Interviewer: How does an antibody grip a surface where charged and amide side chains sit among exposed hydrocarbon? That is the problem with IbaG, an acid stress protein from Buchnera aphidicola.

Target: MKLLHTEIKNILKNKLLLKEIIIKGFEKNIEIIAIGQIFLNLKQVQRQKIIYAPLMKYFENNDIHSICIEAYTLKEWSKIQKKM

Starting Fv: VH: EVQLQQSGPELVQPGASVKISCKTSGYPFTVYKMHWVKQSHGKSLEWIGGIYPVDGQTSYKQSFKDKATLTVDKSSSTAYMELNSLTSEDSAVYYCATGTFDYWGQGTLVTVSA VL: DILLTQSPAILSVSPGERVSFSCRASQSVGTNLHWFQQRINGSPRLLIEYARFRQSGIPSRFSGSGSGTDFTLTINSVESEDIADYYCQQSQSEPLTFGSGTKLEIK

Backbone model:
């Protein structure tokens, strides 16, 4: 279980320039929060595709049942944390 | 289809510089890191460094910091590596590769002759 | 720097035999270990990523296992087209490093 989260984080970290990656979830149901300037001027669908693409093999192998992705720029993330 | 097309072979004299290009297509260029790898004849692969096209951030293996310079041109989806002050030890095939090395260029042979 | 030691340097087997390639890291790389094939005059080709995930288009006779410091690439029934050099590579930390390679020969 924790190995799956570590693998996902490593894949995203290896491929993408991200400021921060937060992996949550239980068993095969994964939640990802990704923060990075690579999302600047991209719509949510495009952001989702960027994060989802390198993880497709986990779905095909049935290692992941569901994945929920939240992708933010640094500015967007800053606003969310101030509201908290 | 993802393609990485490198510039052609280079025959150069010692002390010269060479700039190798890696033109990409079929994937979002600014999203994924680009790596450069050296392979001397009969030897293993050696990572030179990488560049993030989104902001040009680079990292290099220490032995290549003063040898190689990595750049990108986002408008043409092209990565570049410049090798300076060439010696016979720089004679090798040089590759560009994406992300976790899922796609590789065809290689560029650099021959440094006396 | 994380050193990757591949053994043996040369494997010579008959067609149809099972063969295993060994890669040992000088310190733990978790599962950040990848395998490549390089045929003569070719670019390296990713076979297995993250120790165990076969890349799209790679025949099912190829498999990978291991974590930490000890990793294995296996071909369960070697074919003549498998003649190549095989390299491991770690992405745990920079500088990224490759093993010295194992040459597969077919008798």

Designer: All structures here are computed, and each verdict on binding is a prediction from a modeled interface score, not a measurement. Numbering runs sequentially along each chain, and residues without a VH or VL label belong to the target.

Interviewer: The first round combines VH p.Val31Pro with VL p.Asn32Asp and p.Tyr50Arg. What happens?

Designer: Predicted binding is reduced. VH Pro31 adds Ile38, and VL Asp32 hydrogen-bonds to Asn10. In CDR-L2, VL Arg50 reaches Glu7 and Tyr58 but forfeits the tyrosine's hydrogen bond to Asn14, a possible cost.

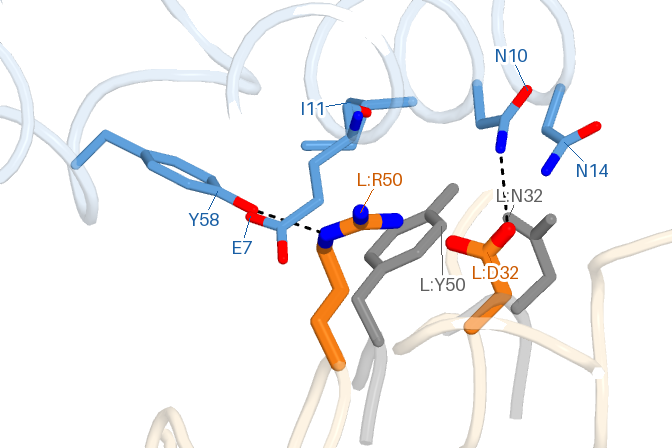
VL p.Tyr50Arg and p.Asn32Asp near Glu7, Asn10 and Asn14, with old side chains gray, new ones orange and target residues blue. Throughout, dashed lines are the polar contacts of just the one model drawn; only those that persist from model to model count as bonds in the text.

Interviewer: What about VH p.Lys33Leu and p.Thr100Met with VL p.Phe53Arg?

Designer: They are expected to reduce affinity. In CDR-H3, VH Met100 cannot replace threonine's hydrogen bond to Lys15. VL Arg53 pairs with Glu7 and Asp63 while VL Arg52 loses Asp63, suggesting that the arginines compete.

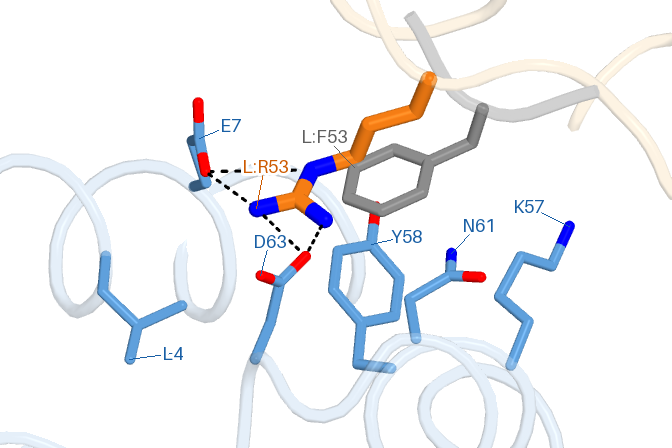
VL p.Phe53Arg near Glu7, Tyr58 and Asp63.

Interviewer: And VH p.Val31Leu with VL p.Arg52Asn?

Designer: That pair is far inferior by the score, and no reliable complex emerges. In the parent sequence, VL Arg52 of CDR-L2 bridges Glu7 and Asp63, which a short, neutral amide could hardly do.

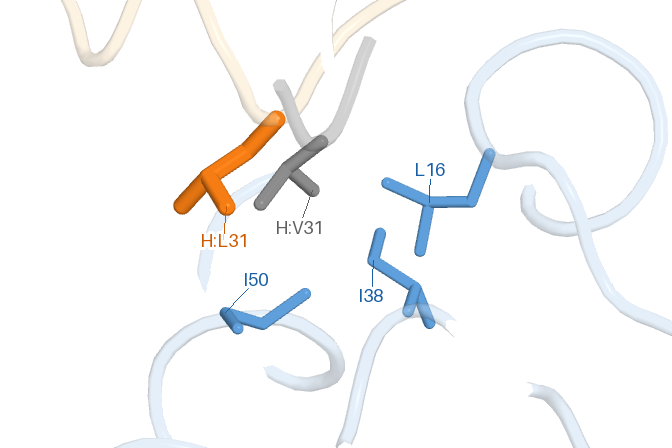
VH p.Val31Leu near Leu16, Ile38 and Ile50.

Interviewer: Suppose VL p.Arg52Asn comes with VL p.Glu49Asp and p.Ser56Asn instead?

Designer: Predicted binding is again greatly reduced, with the placement uncertain. The shared mutation casts suspicion on losing the arginine.

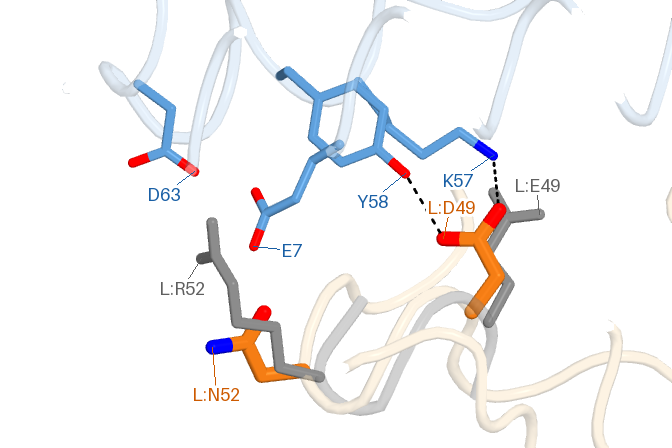
VL p.Arg52Asn and p.Glu49Asp near Glu7, Lys57 and Asp63.

Interviewer: How does VH p.Asp55Asn fare with VL p.Glu49Asp and p.Ser91Thr?

Designer: Predicted binding is improved, so this becomes the parent sequence. The framework residue VL Asp49 forms a salt bridge with Lys57, which glutamate only grazed; perhaps the shorter acid places its charge better. VL Thr91 keeps the hydrogen bond to Asn14, and VH Asn55 stays peripheral.

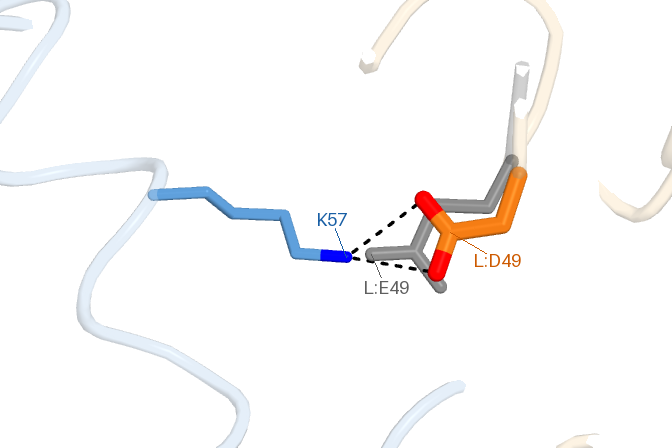
VL p.Glu49Asp beside Lys57.

Interviewer: Next are VH p.Asn55Leu and p.Thr100Trp with VL p.Tyr50Asn.

Designer: These are predicted to weaken binding sharply. VH Leu55 gains Leu17 and VH Trp100 gains Ile11, but VL Asn50 bonds to Lys57 instead of Asn14. The added packing may not repay the loss of tyrosine's ring and reach.

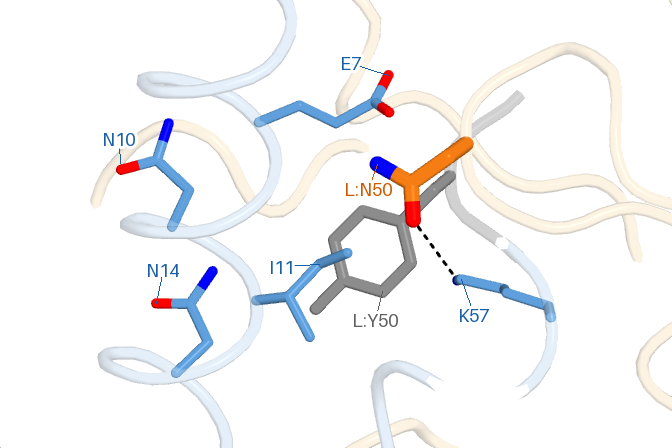
VL p.Tyr50Asn near Ile11, Asn14 and Lys57.

Interviewer: What do VH p.Val54Ile and p.Thr100Asp do?

Designer: Predicted binding is essentially unchanged, and the parent sequence stays. VH Asp100 gains a salt bridge with Lys15, while VH Ile54 in CDR-H2 loses Leu17. The effects may cancel.

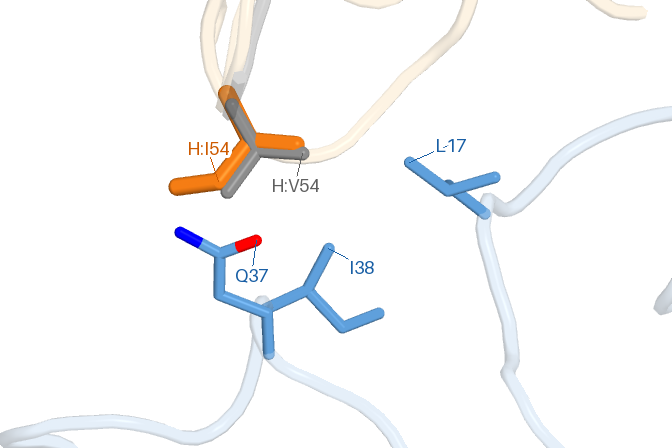
VH p.Val54Ile near Leu17, Gln37 and Ile38.

Interviewer: And VH p.Thr100Gly with VL p.Asn32Trp?

Designer: The variant is inferior by the score. Lacking a side chain, VH Gly100 gives up the packing against Lys15. In CDR-L1, VL Trp32 meets only Asn10, as asparagine did, so its bulk apparently buys little.

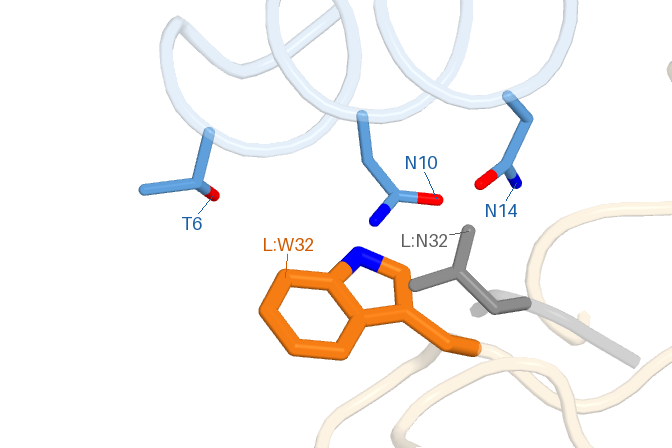
VL p.Asn32Trp near Thr6, Asn10 and Asn14.

Interviewer: What follows from VL p.Asp49Lys and p.Tyr50Ile?

Designer: They are expected to reduce affinity greatly. VL Lys49 removes the salt bridge and puts like charge near Lys57. VL Ile50 still contacts Ile11 but has no hydroxyl for Asn14. Either could hurt.

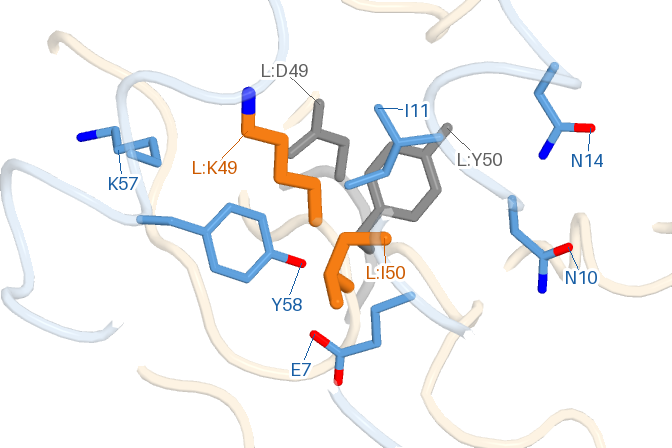
VL p.Tyr50Ile and p.Asp49Lys near Ile11, Asn14 and Lys57.

Interviewer: Consider VH p.Gly99Arg with VL p.Tyr50Lys and p.Arg52Gln.

Designer: Predicted binding is severely reduced, leaving no trustworthy arrangement to inspect. The parent sequence suggests hazards: VH Arg99 would bring bulk and positive charge near Lys15, and VL Gln52 cannot form salt bridges.

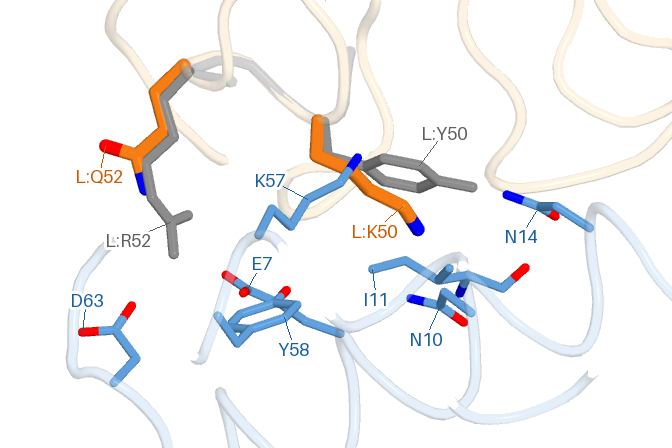
VL p.Tyr50Lys and p.Arg52Gln overlaid on the parent complex near Glu7, Ile11 and Asp63.

Interviewer: How about VH p.Tyr52Phe and p.Asp102Glu with VL p.Asn32Ser?

Designer: Together they are expected to enhance affinity, and all are carried forward. In CDR-H2, VH Phe52 covers Leu16 as well as Leu17, a nonpolar match. The longer VH Glu102 in CDR-H3 makes a salt bridge with Lys15, which aspartate scarcely reaches in the preceding model. VL Ser32 and VL Tyr50 both hydrogen-bond to Asn10. The credit cannot be divided.

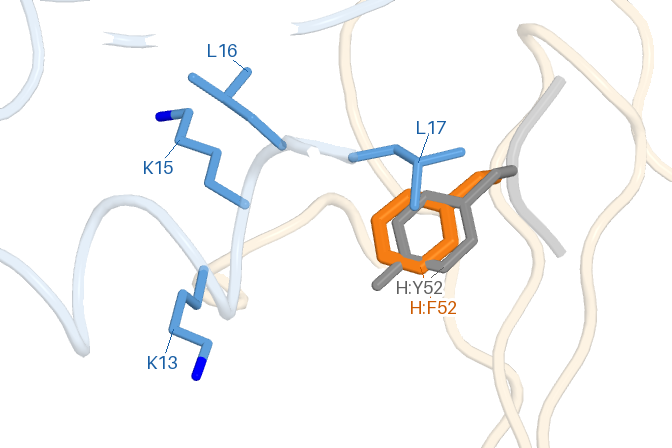
VH p.Tyr52Phe near Leu16 and Leu17.

Interviewer: Then come VH p.Pro28Asn and VL p.Thr91Asn.

Designer: The result is superior by the score and becomes the parent sequence. In CDR-L3, VL Asn91 keeps backbone hydrogen bonds with Asn10 and Asn14, trading a side-chain bond to Asn14 for packing. VH Thr100 regains its bond to Lys15. VH Asn28 has no lasting target contact, so any effect is presumably indirect.

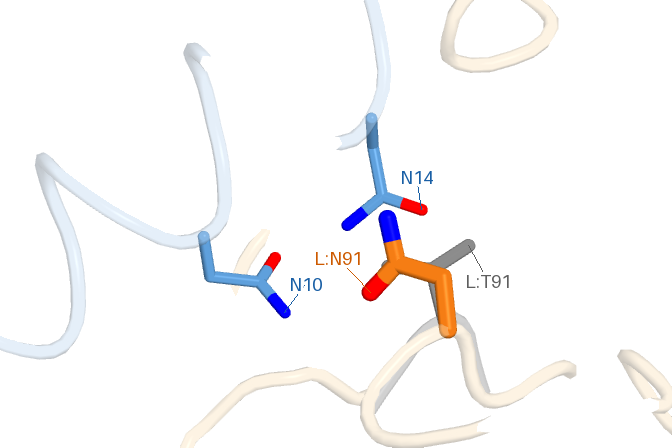
VL p.Thr91Asn beside Asn10 and Asn14.

Interviewer: What of VH p.Phe52Ile with VL p.Thr31Met and p.Arg52Lys?

Designer: Predicted binding is much reduced. VL Lys52 keeps the charge yet rests against Met1, abandoning both acids, so arginine's broad guanidinium group may matter. VL Met31 also drops a hydrogen bond to Glu7, VH Ile52 loses Leu16, and VH Val54 loses its packing.

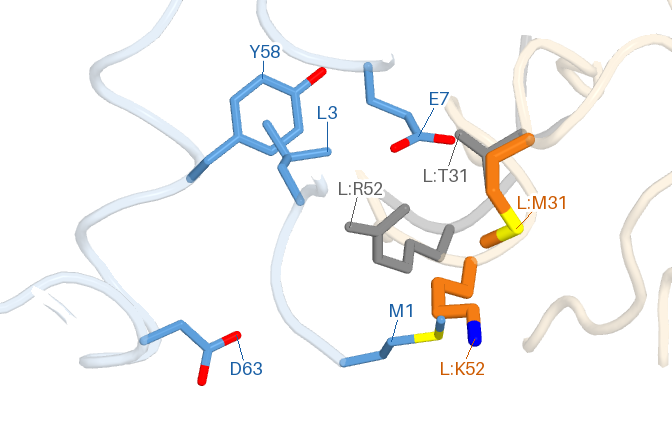
VL p.Arg52Lys and p.Thr31Met near Met1, Glu7 and Asp63.

Interviewer: And VH p.Val31Thr and p.Tyr32Ser, in CDR-H1?

Designer: They are predicted to weaken binding. VH Thr31 still meets Ile50, but VH Ser32 cannot cover Lys15 and Leu16 as the ring did. VH Thr100 and VH Glu102 lose their bonds to Lys15, suggesting that the ring supports this cluster.

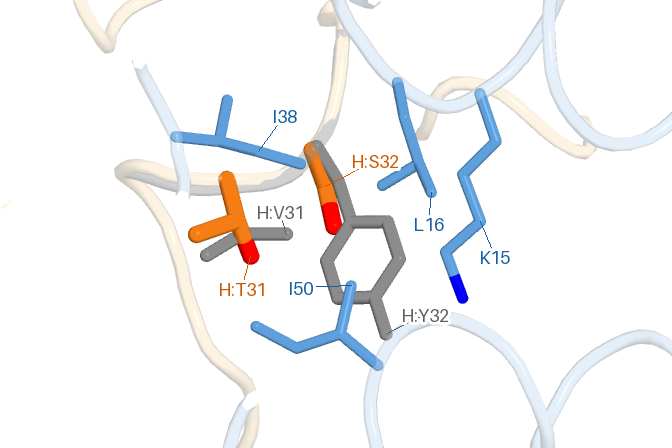
VH p.Val31Thr and p.Tyr32Ser near Lys15, Leu16 and Ile50.

Interviewer: Now take VH p.Val54Leu with VL p.Asp49Glu.

Designer: This is far inferior by the score. VH Leu54 keeps valine's partners and VL Glu49 still pairs with Lys57, so the contacts do not explain the drop.

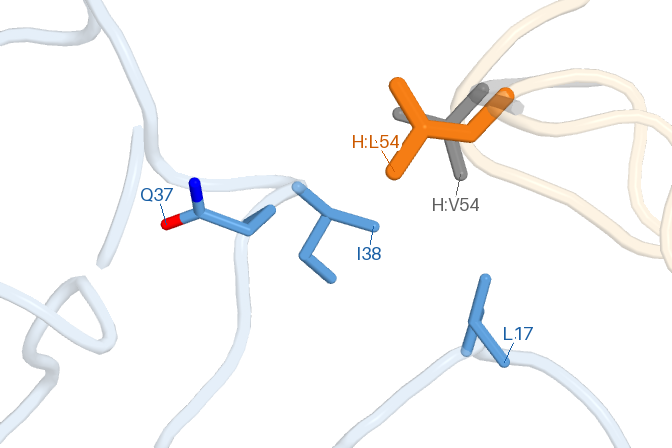
VH p.Val54Leu near Leu17, Gln37 and Ile38.

Interviewer: What happens with VH p.Val31Ile plus VL p.Ser32Asn and p.Tyr50His?

Designer: Affinity is expected to fall steeply. VH Ile31 adds Ile38, but VL His50 retains only Ile11, and VL positions 32, 50 and 91 all lose their hydrogen bonds to Asn10. That unravelled network is a plausible cause.

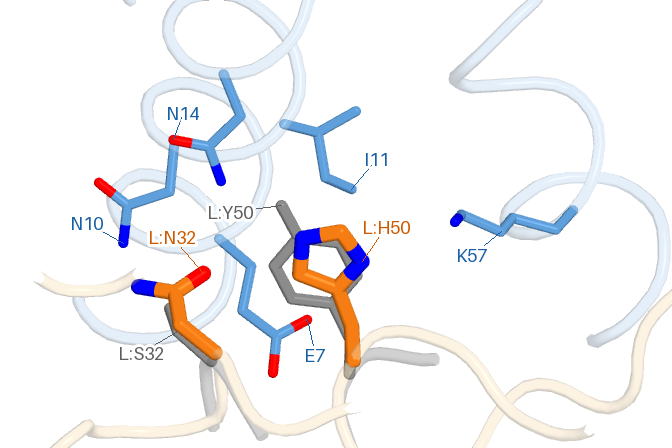
VL p.Tyr50His and p.Ser32Asn near Glu7, Asn10 and Ile11.

Interviewer: And VH p.Lys33Leu and p.Val54Tyr with VL p.Asn91Ser?

Designer: These are predicted to weaken binding greatly. VH Leu33 preserves the backbone bond to Lys15, while VH Tyr54 bonds to the Gln37 backbone but leaves Leu17. VL Ser91 bonds only to Asn14, and VL Tyr50 shifts there too, perhaps leaving Asn10 poorly held.

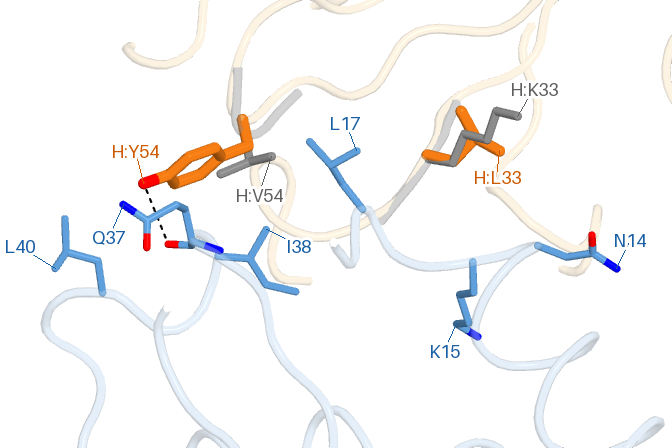
VH p.Val54Tyr and p.Lys33Leu near Lys15, Leu17 and Gln37.

Interviewer: Which design is best overall?

Designer: The one carrying VH p.Pro28Asn, p.Tyr52Phe, p.Asp55Asn and p.Asp102Glu with VL p.Asn32Ser, p.Glu49Asp and p.Ser91Asn. It is far superior to the start by the score, and its interface is confidently modeled.

Final Fv: VH: EVQLQQSGPELVQPGASVKISCKTSGYNFTVYKMHWVKQSHGKSLEWIGGIFPVNGQTSYKQSFKDKATLTVDKSSSTAYMELNSLTSEDSAVYYCATGTFEYWGQGTLVTVSA VL: DILLTQSPAILSVSPGERVSFSCRASQSVGTSLHWFQQRINGSPRLLIDYARFRQSGIPSRFSGSGSGTDFTLTINSVESEDIADYYCQQNQSEPLTFGSGTKLEIK

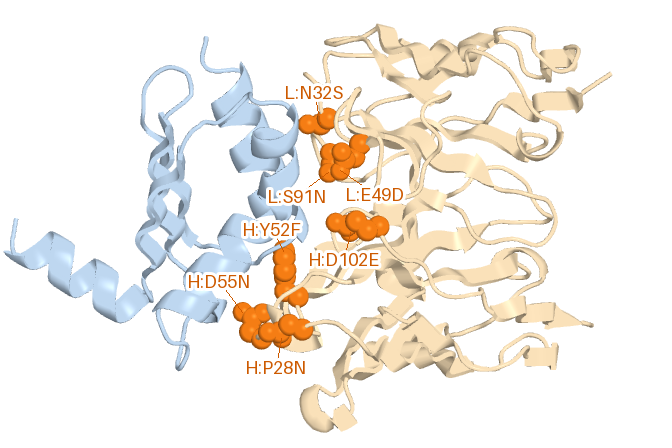
The final complex, target pale blue and binder pale orange, with side chains that differ from the start as orange spheres.

Interviewer: So what does this target want?

Designer: Mutations come in groups, so individual roles are inferred. The predictions favor matched charges: VL Arg52 for Glu7 and Asp63, VL Asp49 for Lys57, and VH Glu102 for Lys15, supported by VH Thr100. They favor VL Tyr50 across Glu7, Asn10 and Ile11, with small polar VL Ser32 and VL Asn91 attending to the helix bearing Asn10 and Asn14. Aromatic rings suit VH 32 and 52, over Leu16 and Leu17, and VL 53, against Lys57 and Tyr58. Compact valines suit VH 31 and 54, facing Ile50 and Ile38.

They disfavor replacing VL Tyr50 or VL Arg52, even with similar residues, putting positive charge beside the target's lysines, and adding bulk at the expense of existing hydrogen bonds.